How a three-helix minibinder meets the loop and helices of a winged helix regulator

The most distinctive feature of this site is a tyrosine in a loop, just after a tryptophan and a glycine and just before two alanines. It offers a broad aromatic face with a polar hydroxyl at its edge, and the loop around it exposes backbone that can hydrogen-bond. The target is a winged helix family transcriptional regulator from Neglectibacter, a member of a class of proteins that typically bind DNA. The binder is an 83-residue minibinder. Every structure here is a computed model, and every verdict on binding is a prediction read from that modelled interface, not a laboratory measurement.

Target sequence: MQSVWLEGLELLCSKDRATLGGRQLELSHMERQLLLFLAQNPGETLTRERLLREVWGYAAMGATRTIDSHIKKLRAHMGSQGKYIVTVRGQGYRLDPPAGQVLTCECSQCDDCCAAS

Starting binder sequence: GPGQFPESDDAEFLAAMAADFEADIRRMARSGEYSRAELRRMVQELIRNYERRVREAARDGDEALRRAYQRFVNDLRRILGAV

Predicted complex (target, then binder):
């Protein structure tokens, strides 16, 4: 099970949960999957097409309004930290966390072994 | 929402996604750029993906999510029948 720690946001995210500054985010399953994918690719512009394919499984033309709607809700859940999800006009979205350590875990045995420090 | 069981927060998004997907499929059909078989394959692939997600939600005991995914699959099967 893959998880990500972004120190600059104090974000811990996996498929099963997300915490921001120690606060548990009350995300839907799809919102959490979207956040996890963004956090796995910090600083990278993710096109709407790639987001559809990787998060929603929709490999052809997609409803880009669905992605925009999810980003809006994700930003709302993150409060002031939602500003770090950047809209790249004409392309898609990018998560630009503040400077800090980025740790990823590919461990399939438990969620806790991927926690930073 | 209305009903006997708690709704998953994903249910509203999936309903909107199904509506958007249906509009896209109809637009592609009218464009002449896609064969009927290509459009049907697109819908079928999405059905298979979400049928897998239904099974996963069931194994996880997440009944609200399972119902939301199953409703989306039902919407997709209706769309497939109209293509």
């Amino acid at each position: 099970m893959q998880s990500v720690w972004l120190e600059g946001l104090e974000l811990l995210c996996s498929k099963d949960r997300a915490t921001l500054g120690g606060r548990q985010l009350e995300l839907s399953h799809m919102e959490r999957q979207l956040l996890l994918f963004l956090a796995q690719n910090p600083g990278e512009t993710l096109t709407r097409e790639r987001l559809l394919r990787e998060v929603w499984g929709y490999a052809a033309m997609g409803a880009t309004r669905t992605i925009d709607s999810h980003i809006k809700k994700l930003r709302a859940h993150m409060g002031s930290q939602g500003k770090y999800i950047v809209t790249v006009r004409g392309q898609g979205y990018r998560l630009d966390p503040p400077a800090g350590q980025v740790l990823t875990c590919e461990c399939s045995q438990c969620d806790d072994c991927c926690a930073a420090s | 929402g209305p009903g006997q069981f708690p709704e998953s927060d994903d249910a509203e998004f999936l309903a909107a996604m199904a509506a958007d997907f249906e509009a896209d499929i109809r637009r592609m059909a009218r464009s002449g750029e896609y064969s009927r078989a290509e459009l049907r394959r697109m819908v079928q692939e999405l059905i298979r993906n979400y049928e897998r997600r239904v099974r996963e939600a069931a194994r996880d005991g997440d009944e609200a999510l399972r119902r939301a995914y199953q409703r989306f699959v039902n919407d997709l099967r209706r769309i497939l029948g109209a293509v």

The tyrosine is the target's Y58. In the starting model, the binder's helix 1 brought D10 to the target's S28, H29 and M30, F13 to H70, M17 to W56 and T66, and F21 to Y58. Helix 2 added L46 against Y58, with Y50 and R53 hydrogen-bonding to the backbone of W56 and V55. Helix 3 set L65 against H29. Each round below changed the best design so far.

1. The first round made one swap, L46F, in the middle of the binder's helix 2, where L46 rested against the target's Y58. The modelled interface improved, and F46 was carried forward. The new ring touched G57 and A59 as well as Y58. Elsewhere, the binder's F13 reached I67, and D20 formed hydrogen bonds to Y58 and T64. The likely reason is that a phenylalanine offers a larger, flat hydrophobic surface to the tyrosine.

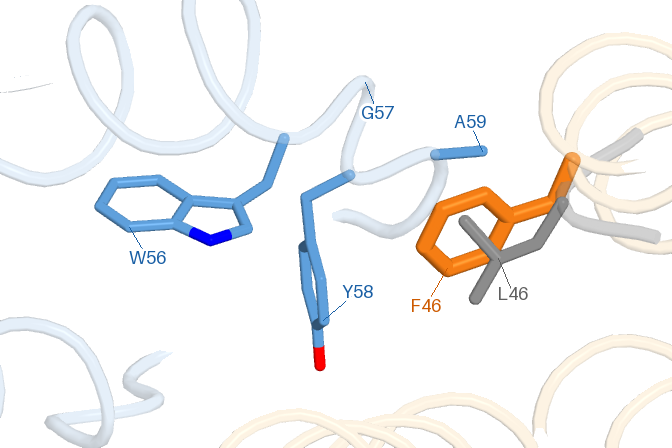
L46F in close-up, with the old side chain in gray, the new one in orange and the target's W56, G57, Y58 and A59 in blue. Each close-up shows one of several predicted models, with close polar atoms joined by dashes; the text follows the consensus of the predictions, so the two can differ.

2. This round combined D9S and E12K on helix 1 with L65I on helix 3. D9 lay at the margin of the target's S28, E12 came just within reach of K73, and L65 sat against H29. The combination was predicted to bind far worse, so none of it was kept. I65 still met H29, and the binder's Y69 gained a hydrogen bond there, but K12 had no lasting contact and D20 lost its bonds to Y58 and T64. One plausible cost is E12K, which puts a positive charge near the target's positive K73, though the three swaps cannot be separated.

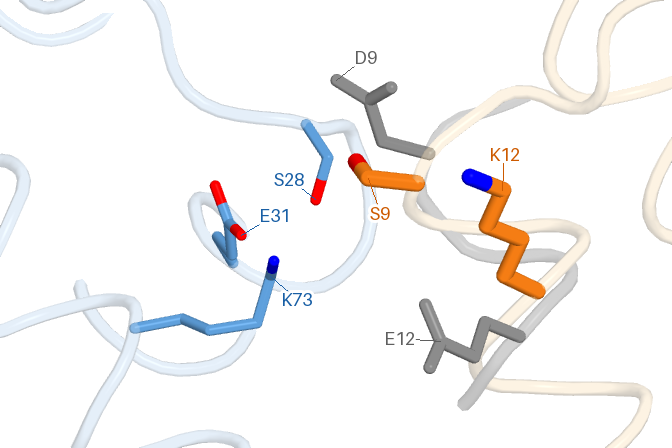
D9S and E12K in close-up, with the target's S28, E31 and K73.

3. Next came D10L on helix 1 with F46H on helix 2. D10 hydrogen-bonded to the target's S28 and to the backbone of M30, while F46 covered G57, Y58 and A59. Together the swaps were predicted to destabilize the complex severely, and both were dropped. The model no longer settled on a trustworthy arrangement, so new contacts cannot be read from it. A leucine side chain cannot form the hydrogen bonds that D10 made, which may explain part of the loss; how much F46H added is unknown.

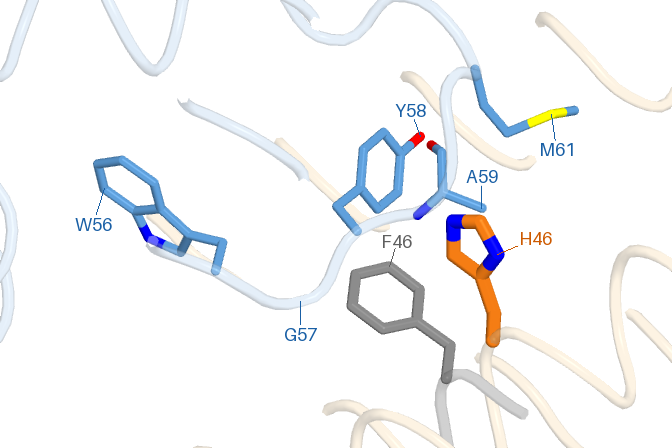
F46H in close-up, with the target's W56, G57, Y58, A59 and M61.

4. Two helix 1 swaps were made together, M17L and F21Y. M17 touched the target's W56 and Y58. F21 lay against Y58, A59 and A60, and its backbone hydrogen-bonded to Y58. The pair was predicted to bind better, and both residues joined the best design so far. L17 kept its contacts and added T66. Y21 kept those of F21, and its side chain gained a hydrogen bond to the backbone of A59, although D20 lost its contact with T66. The tyrosine's hydroxyl probably helped, since phenylalanine has no such group, but the share owed to M17L is not isolated.

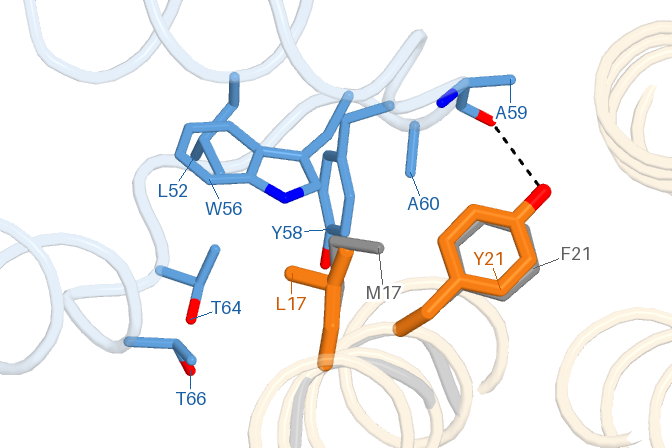
F21Y and M17L in close-up, with the target's L52, W56, Y58, A59, A60, T64 and T66.

5. A16Y on helix 1 was paired with N49H on helix 2. Both old residues sat at the edge of the interface, A16 by the target's T66 and N49 by G57. The modelled interface deteriorated sharply, and the pair was set aside. No reliable placement of the binder emerged. Tyrosine is far bulkier than alanine, so crowding near T66 is a reasonable suspicion, but N49H could equally be at fault.

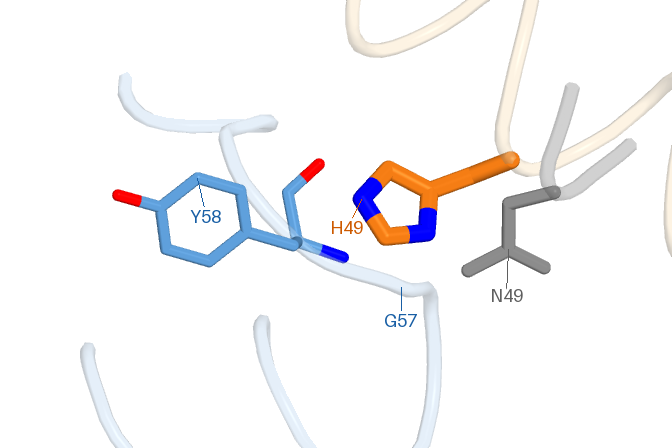
N49H in close-up, with the target's G57 and Y58.

6. F5Y changed a residue in the loop ahead of helix 1, where F5 had no lasting contact with the target. The prediction was essentially unchanged, and F5 stayed. Y5 found no partner on the target either, which fits a position too far from the interface for an added hydroxyl to matter.

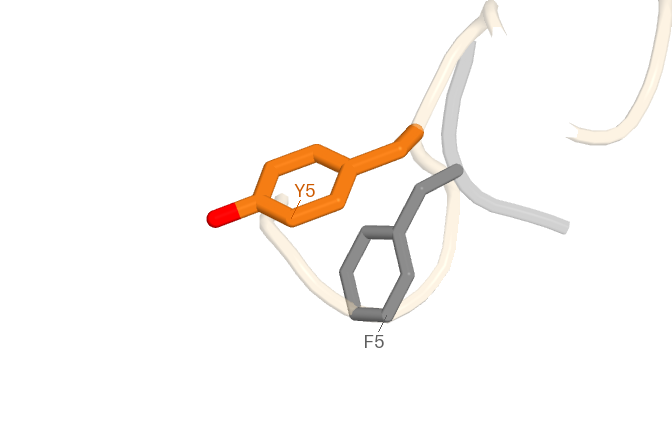
F5Y in close-up, with no target residue near enough to be drawn.

7. Three swaps were combined here: F13L on helix 1, N49E on helix 2 and L65H on helix 3. F13 sat among the target's W56, T66, I67 and H70, N49 grazed G57, and L65 rested on H29. The trio was predicted to bind far worse and was not kept. The binder's position could no longer be modelled with confidence. Losing the aromatic ring of F13 from so well-filled a spot may have hurt, but the other two swaps are just as open to blame.

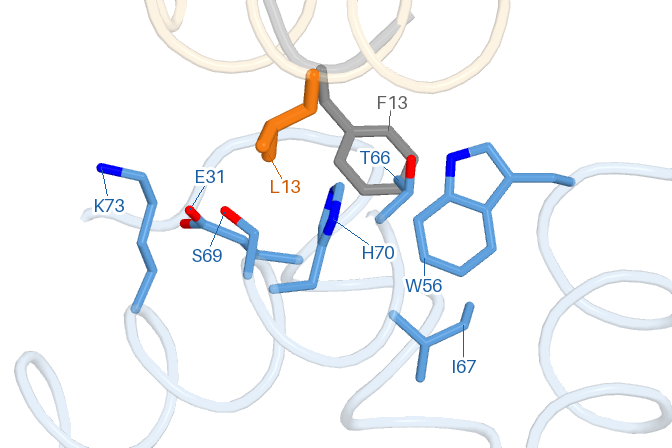
F13L in close-up, with the target's E31, W56, T66, I67, S69, H70 and K73.

8. F13 was changed again, now as F13Y, along with F46L and N49Q on helix 2. The old contacts were those already described: F13 with the target's W56, T66, I67 and H70, F46 with G57, Y58 and A59, and N49 at the fringe of G57. The complex was predicted to be strongly destabilized, and the best design so far stood. Again the model gave no dependable pose. F46L gives back the larger hydrophobic surface gained in round 1, a likely contributor, while the effects of F13Y and N49Q remain unresolved.

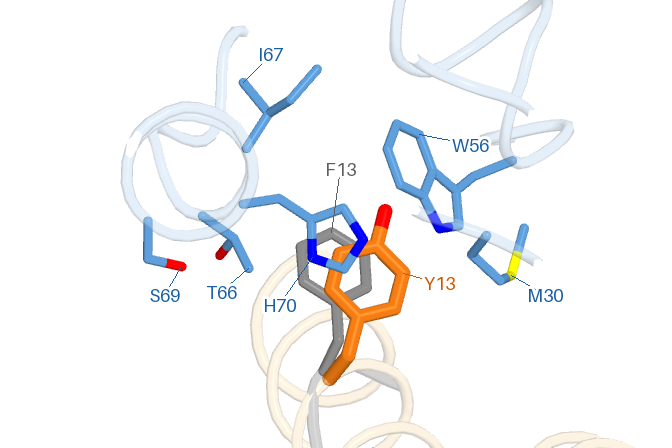
F13Y in close-up, laid onto the earlier design's pose, with the target's M30, W56, T66, I67, S69 and H70.

9. This round put tryptophan at two helix 1 positions, E12W and Y21W, and added N49Q on helix 2. E12 had no steady partner and N49 only skirted the target's G57, but Y21 was busy, lying against Y58, A59 and A60 and hydrogen-bonding to the backbone of A59. The modelled interface became far worse, and all three swaps were discarded. No clear set of new contacts could be drawn from the model. Tryptophan is bulkier than tyrosine and may not fit the same space, though this round does not isolate Y21W.

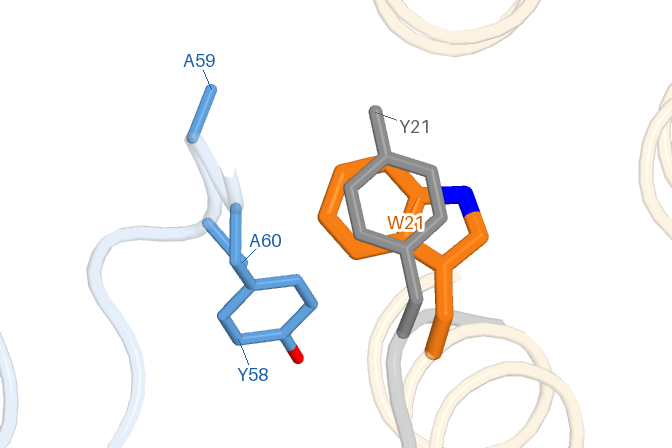
Y21W in close-up, with the target's Y58, A59 and A60.

10. L14M was a single swap on helix 1, where L14 lightly met the target's M30 and W56. It was predicted to bind worse, so L14 was retained. M14 kept only the slight contact with M30. Farther along, Y21 lost its contact and its hydrogen bond with A59, and F46 also drew away from A59. Those losses match the poorer prediction, but the contacts do not show why so modest a hydrophobic exchange would cause them.

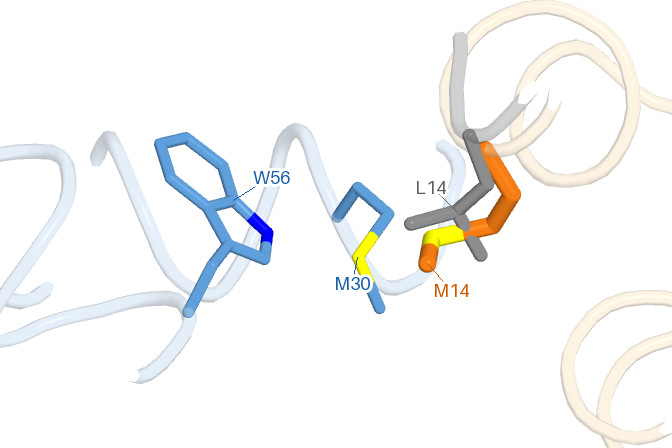
L14M in close-up, with the target's M30 and W56.

11. D20E on helix 1 came with F46L on helix 2. D20 hydrogen-bonded to the target's T64 and T66, and F46 spanned G57, Y58 and A59. The pair was predicted to bind much worse, and neither swap went forward. E20 kept the bond to T66 but not the one to T64, L46 no longer reached A59, and Y21 lost its hydrogen bonds to Y58 and A59. Glutamate has the same charge as aspartate but is longer, so it may not suit both threonines; F46L may have contributed too.

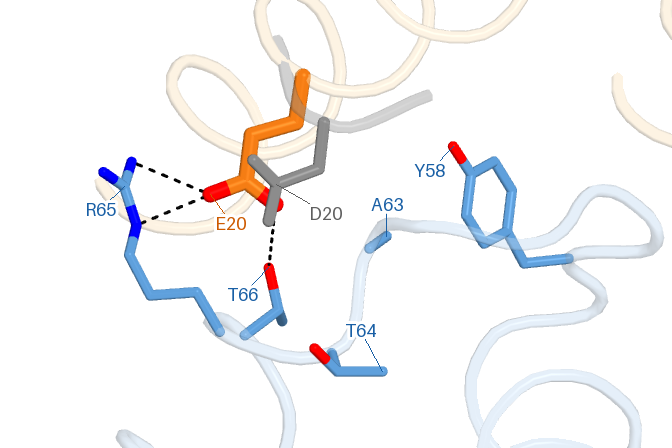
D20E in close-up, with the target's Y58, A63, T64, R65 and T66.

12. F46K tested helix 2 on its own, replacing the ring that lay over the target's G57, Y58 and A59. The swap was predicted to destabilize the complex severely, and F46 remained. The model lost any convincing pose. With no other change to blame, the result points to the position itself: a charged lysine is probably a poor substitute for a hydrophobic ring there.

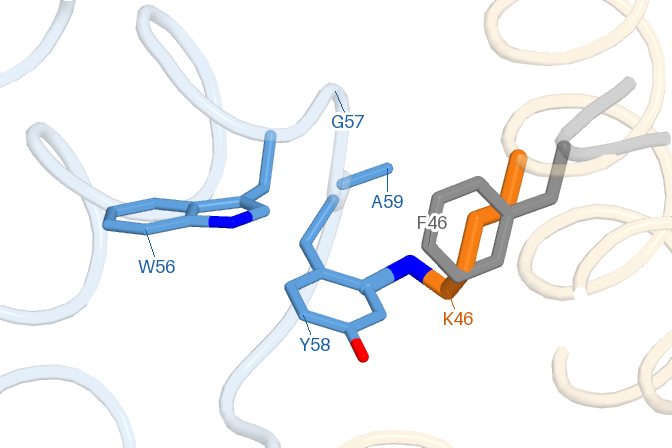
F46K in close-up, with the target's W56, G57, Y58 and A59.

13. Three scattered swaps followed: Q4N in the leading loop, A16E on helix 1 and A64V on helix 3. Only A16 was near the target, at the edge of T66. The modelled interface improved, and all three were carried forward. E16 now made firm contact with T66, while N4 and V64 touched nothing on the target. Elsewhere, D10 met S28, R53 hydrogen-bonded to Q33, and D62 hydrogen-bonded to H29. The longer E16 side chain may explain the contact with T66, but the gain cannot be assigned to any one swap.

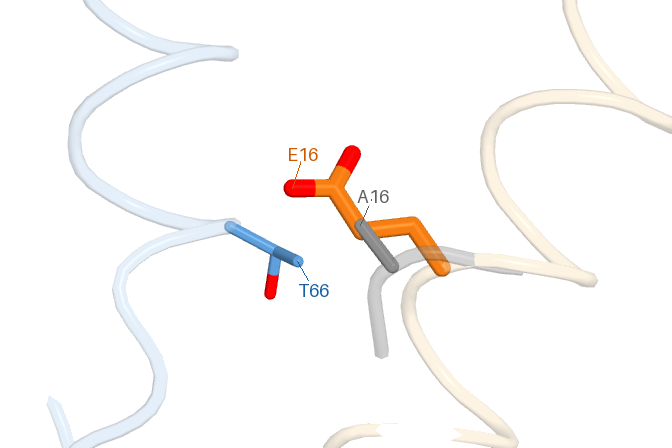
A16E in close-up, with the target's T66.

14. M42L changed a helix 2 residue that only brushed the target's A59. The prediction came out level with the best design so far, and M42 was left in place. L42 kept the same faint contact, as might be expected when one hydrophobic side chain replaces another at the rim.

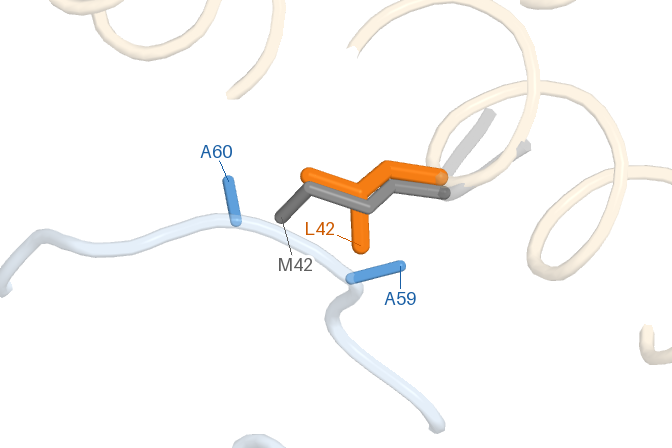
M42L in close-up, with the target's A59 and A60.

15. D24L on helix 1 was joined by F46Y and R53V on helix 2. D24 hydrogen-bonded to the target's Y58, F46 covered G57, Y58 and A59, and R53 hydrogen-bonded to Q33 and to the backbone of V55. The set was predicted to bind far worse and was rejected. Its pose was too uncertain to yield contacts. Neither leucine nor valine has a side chain able to replace the hydrogen bonds of D24 and R53, a probable part of the damage; the effect of F46Y is hidden among them.

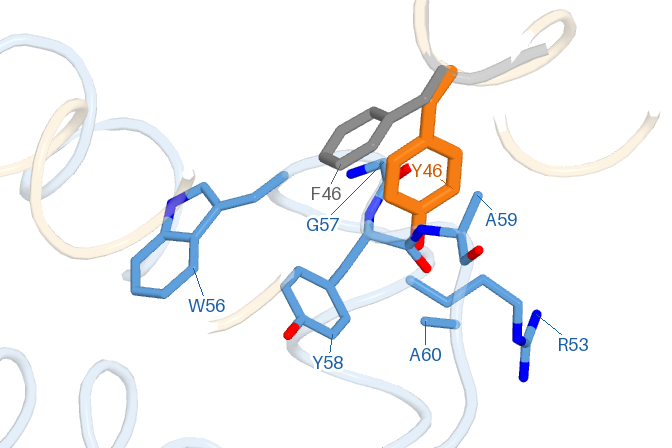
F46Y in close-up, laid onto the earlier design's pose, with the target's R53, W56, G57, Y58, A59 and A60.

16. L14Y on helix 1 was combined with F46T and R53L on helix 2. L14 was a light neighbour of the target's M30, F46 lay over G57, Y58 and A59, and R53 held Q33 and the backbone of V55. The modelled interface deteriorated drastically, and the best design so far was unchanged. No trustworthy contacts remained to describe. Threonine is small and partly polar, so it would cover much less of Y58 than phenylalanine, but the three effects cannot be told apart.

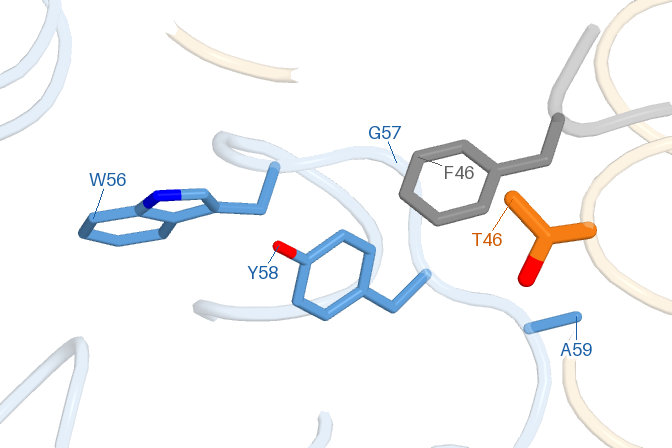
F46T in close-up, with the target's W56, G57, Y58 and A59.

17. Y69K was a lone swap on helix 3, where Y69 lay against the target's M30 and hydrogen-bonded to Q33. It was predicted to bind much worse, and Y69 was kept. K69 hydrogen-bonded to H29 instead. Y21 lost its contact and hydrogen bond with A59, and M28 came away from M61. Lysine lacks the aromatic ring that covered M30, which probably accounts for some of the loss; the more distant changes are not explained by the contacts.

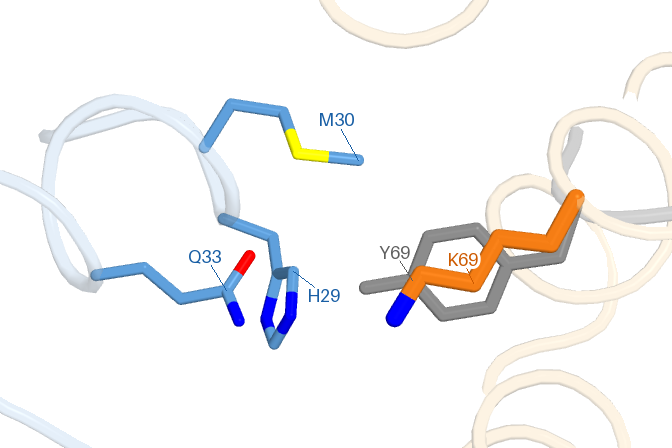
Y69K in close-up, with the target's H29, M30 and Q33.

18. L14F on helix 1 was paired with R53Q on helix 2. L14 just reached the target's M30, and R53 hydrogen-bonded to Q33 and to the backbone of V55. Together they were predicted to destabilize the complex strongly, and neither was adopted. F14 did settle more fully against M30, and D24 and Y69 gained contacts with M61 and H29. But Q53 held nothing steadily, D10 lost its contacts with S28 and M30, and Y21 lost its bond to A59. Glutamine is shorter than arginine and uncharged, which may be why it failed to replace R53.

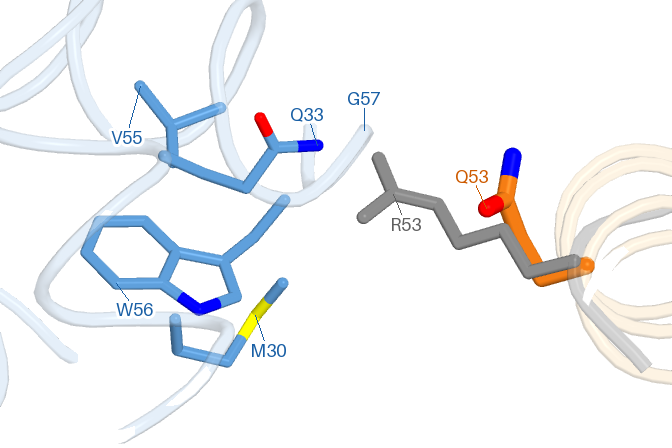
R53Q in close-up, with the target's M30, Q33, V55, W56 and G57.

The best design overall was the one reached in round 13. It carries Q4N, A16E, M17L, F21Y, L46F and A64V, and is predicted to bind far better than the starting design.

Final binder sequence: GPGNFPESDDAEFLAELAADYEADIRRMARSGEYSRAELRRMVQEFIRNYERRVREAARDGDEVLRRAYQRFVNDLRRILGAV

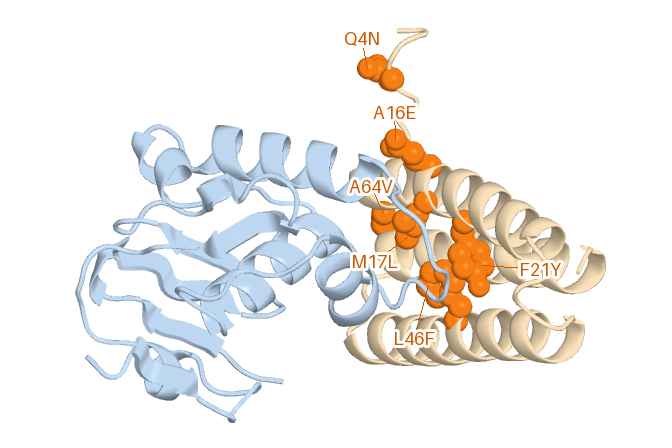
The whole final complex, with the target in pale blue, the binder in pale orange and the side chains that differ from the start as orange spheres.

What this target wants from a binder, as far as the predictions go, is a hydrophobic and aromatic cover over the loop around Y58, framed by well-placed hydrogen bonds. Binder position 46 is the clearest case. Phenylalanine was favored over leucine and lysine in single swaps, while histidine, tyrosine and threonine appeared only in failing combinations. Position 21 favors tyrosine, which pairs a ring against Y58, A59 and A60 with a hydrogen bond to the backbone of A59; its gain came alongside M17L, and tryptophan failed only in company. At position 13, phenylalanine sits among M30, W56, T66 and H70, and neither leucine nor tyrosine succeeded there, though both were tried with other swaps.

Around that core, the predictions favor keeping the polar side chains that already have partners: D10 for S28, H29 and M30, D20 for T64, D24 for Y58, and R53 for Q33 and V55. Every replacement at these positions coincided with a much worse prediction, but always in combination, so their separate worth is unproven. Y69, beside M30 and Q33, has firmer support, because lysine alone was heavily disfavored. Leucine at 14 is also worth keeping, since even methionine was predicted to be worse.

The margins are more forgiving. Positions 5 and 42 accepted a similar side chain with no real change. Glutamate at 16 reaches T66 and belongs to an improved set, whereas tyrosine there was part of a failed one. The main things to avoid are a charge in place of the ring over Y58, the loss of aromatic cover on M30, and, more tentatively, the removal of hydrogen-bonding side chains that the target's loop and helices already engage.